User: The target is a TFIIB-type zinc ribbon-containing protein from Halobacteria.

Target sequence: MRIRGERECSDCGQRWSYYETGSVSCPACGSLRSTGVGEREQHTADPIELDLTRARELAGEDRWEEAIDEAVERCGEYVRRQGFVRGGELLAFNDTYLAAAELRAVARASERRPGIGLGSGATGVGVGPEAGSGTETKTGSSIGADDAEEIYLLALLRGADIGERPSTDVVPAIDAVRAARALAYASAVREYRREASAYLDDHPDPTATTVLGSIAEHTKRVQALDGNADVGTVETLVAATKDVGRAIRENEEGALATARDRLDRLSVL

Starting nanobody, numbered sequentially along the chain: QLQLVESGGGLVQAGGSMRLSCAASRNIAYSKVGWHRQAPGKQRELVAKINFFGTDYADSVKGRFTISRDNTKNTVYLQMNSLKVEDTAVYYCAAGRLFSSTAYWGQGTQVTVSS

Predicted complex (target, then binder):
Amino acid sequence: MRIRGERECSDCGQRWSYYETGSVSCPACGSLRSTGVGEREQHTADPIELDLTRARELAGEDRWEEAIDEAVERCGEYVRRQGFVRGGELLAFNDTYLAAAELRAVARASERRPGIGLGSGATGVGVGPEAGSGTETKTGSSIGADDAEEIYLLALLRGADIGERPSTDVVPAIDAVRAARALAYASAVREYRREASAYLDDHPDPTATTVLGSIAEHTKRVQALDGNADVGTVETLVAATKDVGRAIRENEEGALATARDRLDRLSVL
Amino acid sequence: QLQLVESGGGLVQAGGSMRLSCAASRNIAYSKVGWHRQAPGKQRELVAKINFFGTDYADSVKGRFTISRDNTKNTVYLQMNSLKVEDTAVYYCAAGRLFSSTAYWGQGTQVTVSS
């Protein structure tokens, strides 16, 4: 948790930052011998980027099962390694992290739904007997394969690695998808709150601590309901978490008041 | 329902160029769309396809044909360059949802390449 991330090479004297590079080897000479210089700082954030380029390439080739598997793996790796404290500084609660968590959760929920059509690679596109029928009405097993769910997954796959989250208006009206989304966001909020609270051990702020406590209570409630929460409720929780994070990072008094007001509206149930 | 109308076919000399159009009756920005062709006495074959993330081509047309899309016009194009007599066929546009095997087909447009 606390490390001396400022390094000095024992062989050549080159200095570098482990906080910024994630590298234990000297950038000048390749030596693995270094000493820490300066203070120990809190550090949880690996210098990792989310990259969905390969997943989108697979999707462009109509290899949808492979594209989704690739996206889920990249998002999972990113969420596991992306912390929120770098060399003693709290990072923003960013939309790339939220989008990655959501894409993984929604994609897994969609894979469990029968008849979604992810087996499209078995025959050539548009060459089968069904290609000429022109219309198909499905009941039961294909309800989740409607245009809204496909478009939602496309939007996440297109933009998650640049922090583009789809509008709340287009979240599919499918209980399993909404619950997966809600639980993914609740988990993300819990992780940020935990690290922000640890950050405040070195930067006391009693008001921020109180607001983070309220965030923790609402987060636990979403989890206790197994993700059965309104899209608006979940978005309010995320927005409050961003506000408190900004207040801590930028010393903005208005942001704490805004976060508290948002959370007060959720306390009514 | 989705309706597709091909246009732009006709007669062209070998080595020439031609552009086919496939106009859709509704938004196809999130659809997969393919151009297929059927020569006399042969089976229909995929020539080119496009979806939201990319394009792909049959080996026989790579480097000569280009598929593109104008979402504001709900239209997909097939630009055919360096045409060969072997490219003579009826060309069909097909479109469908990304995760579905269902496709809607146009009526076809004849392309004839003369030597």

Advisor: All structures and binding effects here are computed rather than measured.

User: Binder Tyr30 touches target Ile151 and Leu154. Binder Leu98 meets target Trp64 and Leu154, while binder Phe99 contacts target Trp64, Ile116 through Leu118, Glu150 and Leu153. Real talk, is Y30F+L98M+F99M bad news for binding?

Advisor: No, good news: predicted binding rises, and all three edits carry forward. Binder Phe30 and Met98 keep their partners, and Met98 adds a backbone hydrogen bond to target Glu150. Binder Met99 retains only target Trp64, Glu150 and Leu153. Flexible methionines may fit these helices better, but the pose shifts and no edit is isolated.

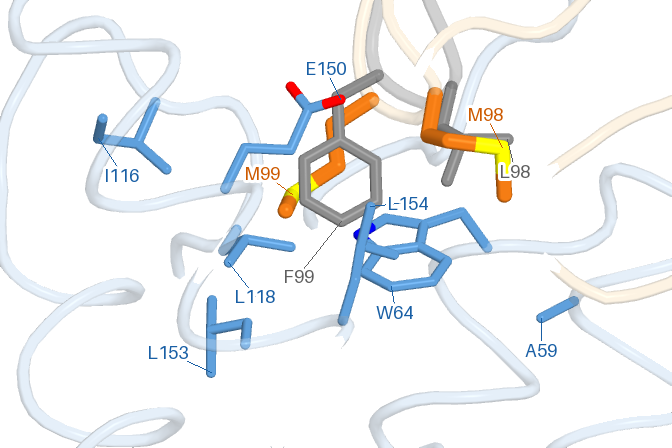
L98M+F99M near target Trp64, Glu150 and Leu154, with old side chains gray, new ones orange and target residues blue. Dashes in these pictures mark polar contacts in a single prediction; the discussion ignores those that don't recur across predictions.

User: Binder Lys49 forms a salt bridge with target Asp62, binder Phe53 rests against target Arg56, Ala59, Leu154, Leu157 and Arg158, and binder Gly96 has no lasting contact. Does K49Y+F53D+G96K make the association less stable?

Advisor: Yes, it is predicted to be far less stable, so the mutant is dropped. No reliable pose emerges. Putting a charge against the target's leucines is one plausible cause.

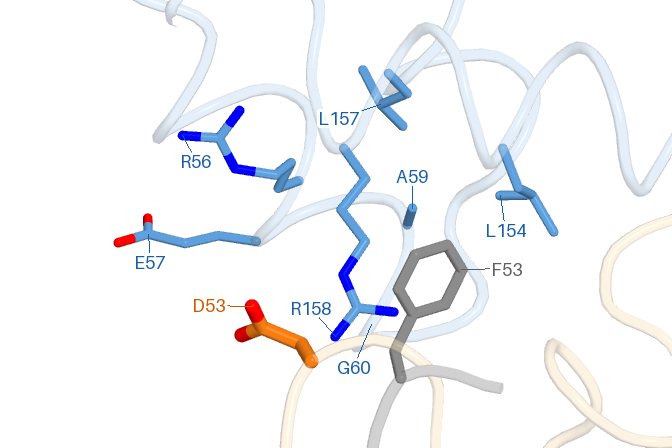
F53D with target Arg56, Leu154, Leu157 and Arg158.

User: Binder Met99 touches target Trp64, Glu150 and Leu153. Were the binder to carry M99Y, how would it fare?

Advisor: Predicted worse than the best design so far, so methionine stays. Tyrosine reaches target Leu118 but loses Leu153, suggesting that a rigid ring settles less well against that helix.

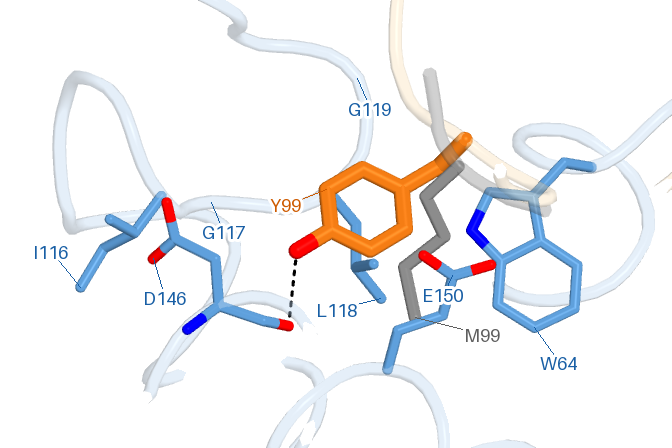
M99Y with target Trp64, Leu118 and Glu150.

User: Binder Ala29 and Gly34 lack steady contacts, while Thr102 touches target Glu136 and Lys138. Is A29E+G34D+T102G bad news for binding?

Advisor: No, predicted binding improves, making this the best design so far. The pose moves, yet none of the new residues holds a target contact, so the contacts leave the gain unexplained.

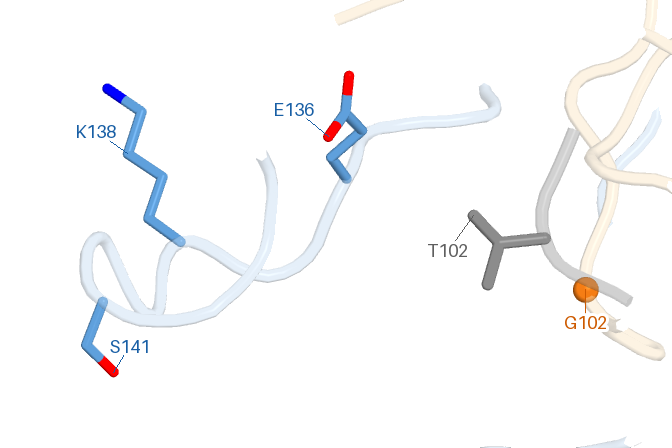
T102G with target Glu136, Lys138 and Ser141.

User: Binder Lys32, in CDR1, now forms a salt bridge with target Asp62. Does K32Y destabilize the association?

Advisor: Yes, modelled stability falls, and lysine remains. Tyrosine finds no steady partner, and binder Arg97 loses its bridge to target Asp146. The lost charge pairs may outweigh the contacts gained elsewhere.

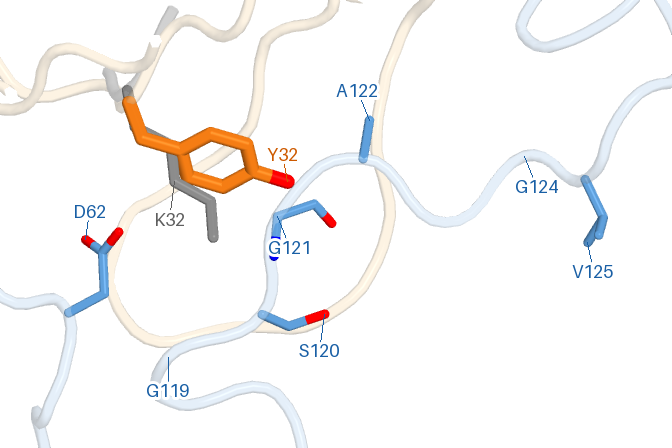
K32Y with target Asp62 and Val125.

User: Binder Phe53, in CDR2, lies against target Arg56, Ala59, Leu154, Leu157 and Arg158. How would F53L fare?

Advisor: Far worse in the prediction, so phenylalanine stays. The mutant has no dependable pose. Leucine is also hydrophobic, which suggests that spanning these two target helices takes the ring's size and flat shape.

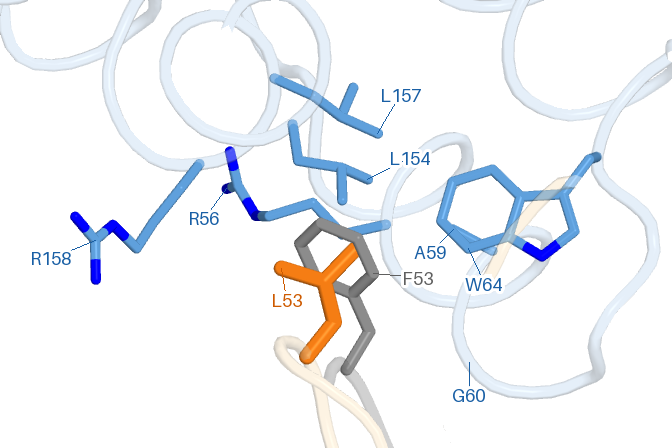
F53L with target Arg56, Ala59, Leu154 and Leu157.

User: Binder Phe30 touches target Ile151 and Leu154. Binder Ser100 grazes target Gly117 and Leu118, and binder Tyr104 brushes target Glu136. Is F30L+S100G+Y104P bad news?

Advisor: Yes, predicted binding suffers badly, and the edits are discarded. Without a trustworthy pose, the cause is uncertain: leucine may cover less hydrophobic surface, or glycine and proline may reshape CDR3.

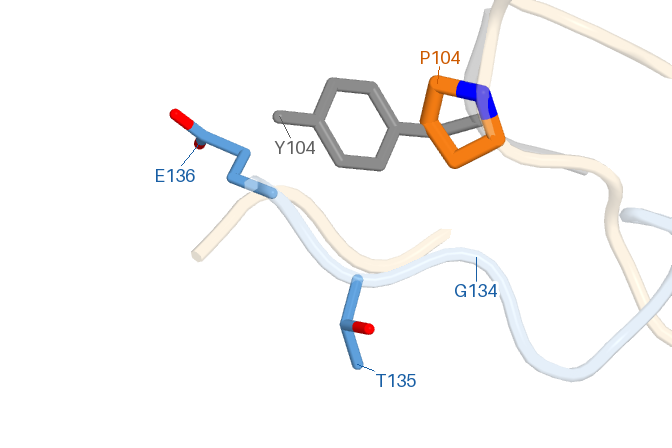
Y104P laid onto the earlier design's pose, with target Gly134, Thr135 and Glu136.

User: Binder Lys49 touches target Asp62, and binder Phe53 spans the two helices. Binder Met98 contacts target Trp64, Glu150 and Leu154. Does K49F+F53D+M98I make the association less stable?

Advisor: Yes, computed stability drops sharply, so nothing carries forward. The binder cannot be placed with confidence. Losing its Phe53 ring is a likely contributor, given F53L, though the other edits may also hurt.

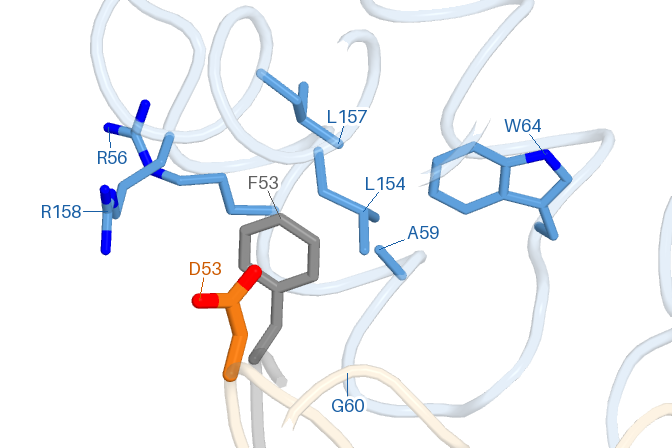
F53D laid onto the earlier design's pose, with target Arg56, Leu154 and Leu157.

User: Were the binder to carry F53R, replacing the ring beside the target's leucines and arginines, how would it fare?

Advisor: It is expected to fare far worse, and is set aside. No convincing pose appears. Arginine probably sacrifices hydrophobic packing while bringing positive charge close to target Arg56 and Arg158.

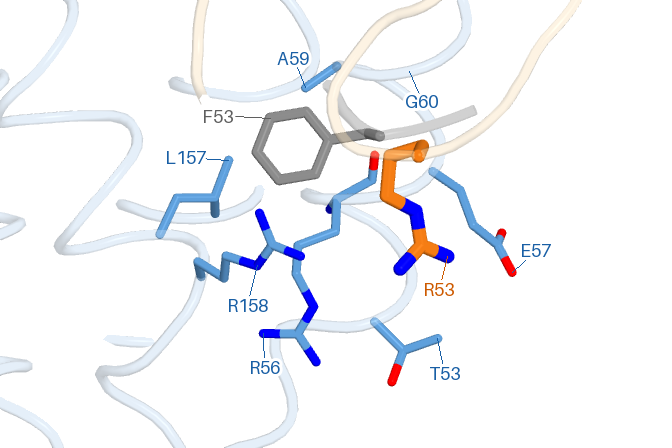
F53R with target Arg56, Leu157 and Arg158.

User: Binder Met98 sits against target Trp64 and Leu154, with a backbone hydrogen bond to Glu150. Is M98L bad news for binding?

Advisor: Yes, predicted binding weakens, so methionine is retained. Leucine keeps those partners and even adds a backbone bond to target Trp64. However, the pose shifts and binder Phe52 loses target Leu154, so the cost may be indirect.

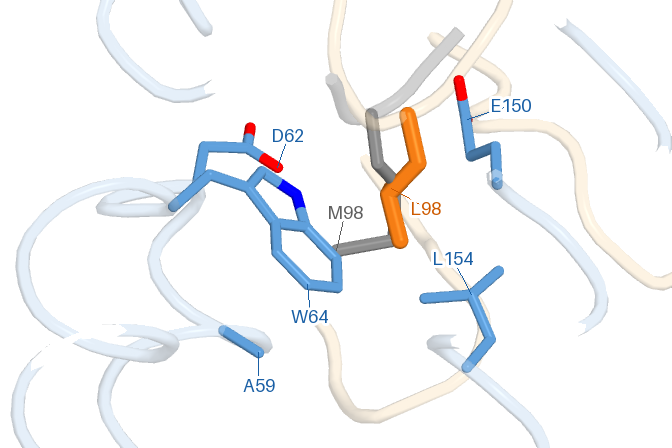
M98L with target Trp64, Glu150 and Leu154.

User: Binder Phe30 leans on target Ile151 and Leu154. Does F30Y make the association less stable?

Advisor: No, predicted stability is about the same, and phenylalanine stays. Tyrosine touches the same pair, although contacts with target Asp62 and Asp146 are lost elsewhere. Either ring seems able to cover this hydrophobic patch.

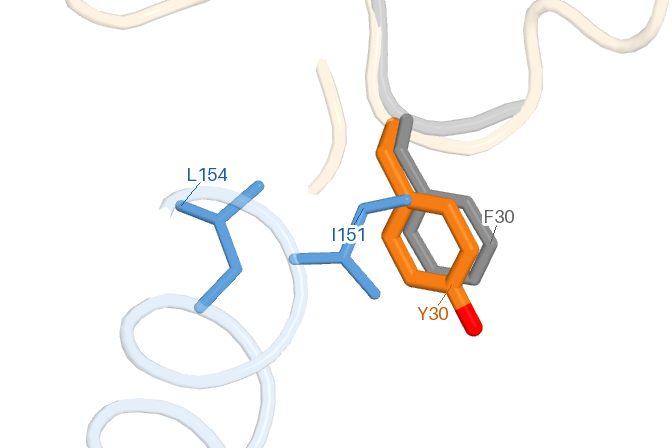
F30Y with target Ile151 and Leu154.

User: Binder Phe30 covers that patch, Lys32 pairs with target Asp62, and binder Tyr104 skims target Glu136. How would F30H+K32M+Y104K fare?

Advisor: Predicted far worse than the best design so far, which stands. There is no reliable pose to inspect. A more polar ring and a lost salt bridge could both contribute, but the three edits cannot be separated.

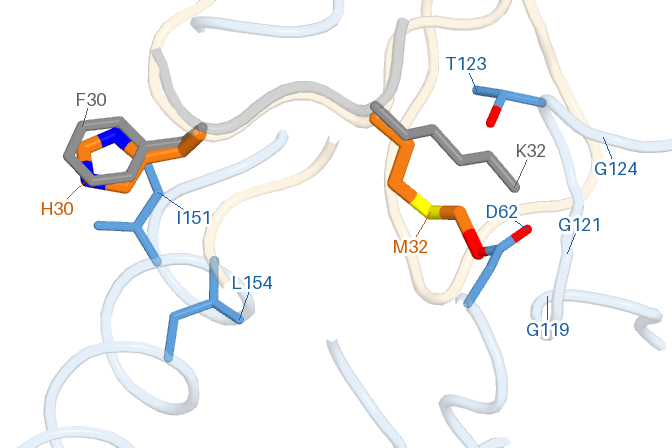
F30H+K32M with target Asp62, Ile151 and Leu154.

User: Binder Arg97 forms a salt bridge with target Asp146, while binder Ser101 has no regular partner. Is R97K+S101K bad news?

Advisor: No, the prediction is neutral news, and the edits are not adopted. Binder Lys97 bridges to target Asp147 and touches Glu150, while binder Lys101 makes no steady contact. This acidic stretch apparently accepts either positive side chain.

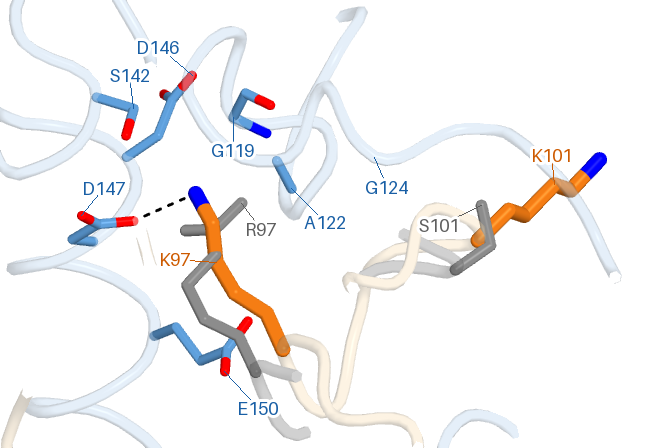
R97K+S101K with target Asp146, Asp147 and Glu150.

User: Binder Gly54 only just reaches target Gly60, and binder Ala103 has no lasting contact. Does G54A+A103L destabilize the association?

Advisor: No, the modelled association becomes more stable, and both edits are kept. Binder Ala54 nestles against target Gly60, while binder Leu103 has no steady partner. The added methyl may fill a small gap, though neither edit is tested alone.

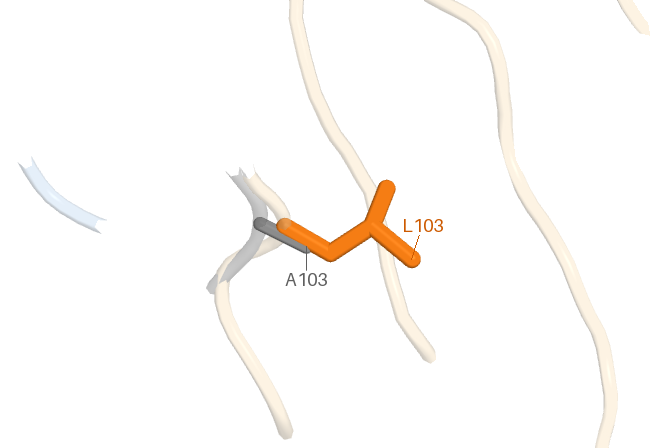
A103L with the old binder laid onto the new pose and no target residue close enough to draw.

User: Binder Phe52 touches target Leu154 and Arg158. Were the binder to carry F52L, how would it fare?

Advisor: Predicted better, becoming the best design so far. Leucine keeps both partners as the pose shifts. Binder Glu29 gains a salt bridge to target Arg158, and binder Phe30 adds target Ala155 and Arg158. The smaller side chain may let CDR1 approach this helix, offsetting losses that include binder Lys32's bridge to target Asp62.

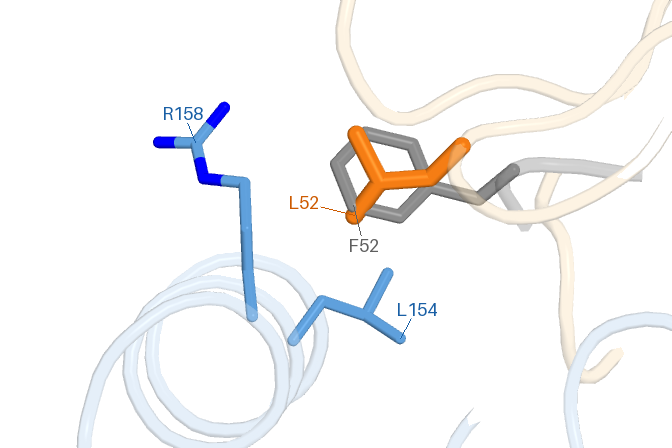
F52L with target Leu154 and Arg158.

User: Binder Met98 lies against target Trp64 and Leu154, with backbone hydrogen bonds to Trp64 and Glu150. Is M98V bad news for binding?

Advisor: No, predicted binding is about level, so methionine stays. Valine contacts all three partners but loses the bond to target Trp64, and gains and losses elsewhere may cancel. Since leucine fares worse, size alone does not explain this position.

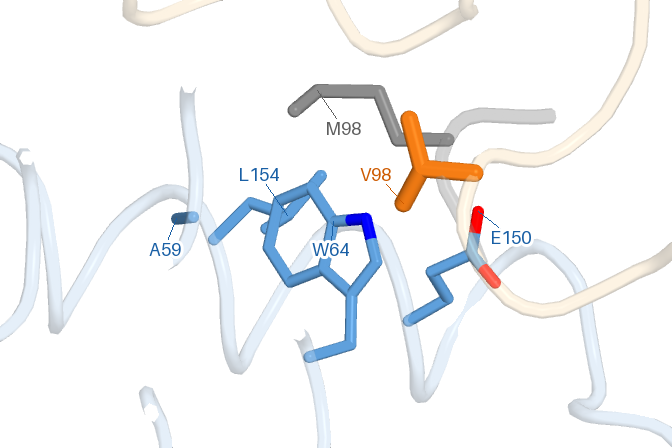
M98V with target Trp64, Glu150 and Leu154.

User: Which design is best overall?

Advisor: The one carrying A29E+Y30F+G34D+F52L+G54A+L98M+F99M+T102G+A103L. It is predicted to bind far better than the start, with a confidently modelled interface.

Final sequence: QLQLVESGGGLVQAGGSMRLSCAASRNIEFSKVDWHRQAPGKQRELVAKINLFATDYADSVKGRFTISRDNTKNTVYLQMNSLKVEDTAVYYCAAGRMMSSGLYWGQGTQVTVSS

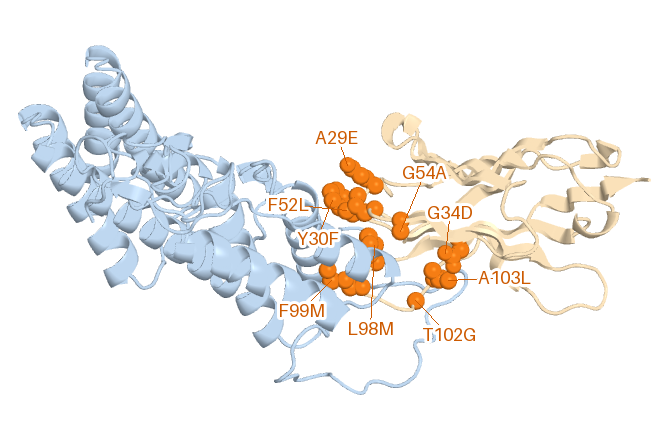
The whole final complex, with the target pale blue, the binder pale orange and side chains that differ from the start as orange spheres.

User: What does this target want from a binder?

Advisor: The predictions favor hydrophobic packing on its helices, with complementary charges alongside. Binder Phe53 is the clearest requirement, reaching from target Arg56 and Ala59 to Leu154, Leu157 and Arg158. On the binder, they also favor phenylalanine or tyrosine at 30, leucine over phenylalanine at 52, and possibly alanine at 54. Against target Trp64, methionine or valine suits binder position 98, and methionine suits 99.

Arginine or lysine at binder position 97 complements the target's acidic Asp146, Asp147 and Glu150, while binder Glu29 pairs with target Arg158.

The predictions argue against leucine or charged residues at binder position 53, leucine at 98, and tyrosine at 32 or 99. Leucine and histidine at 30 are suspect too, though they appear only alongside other edits.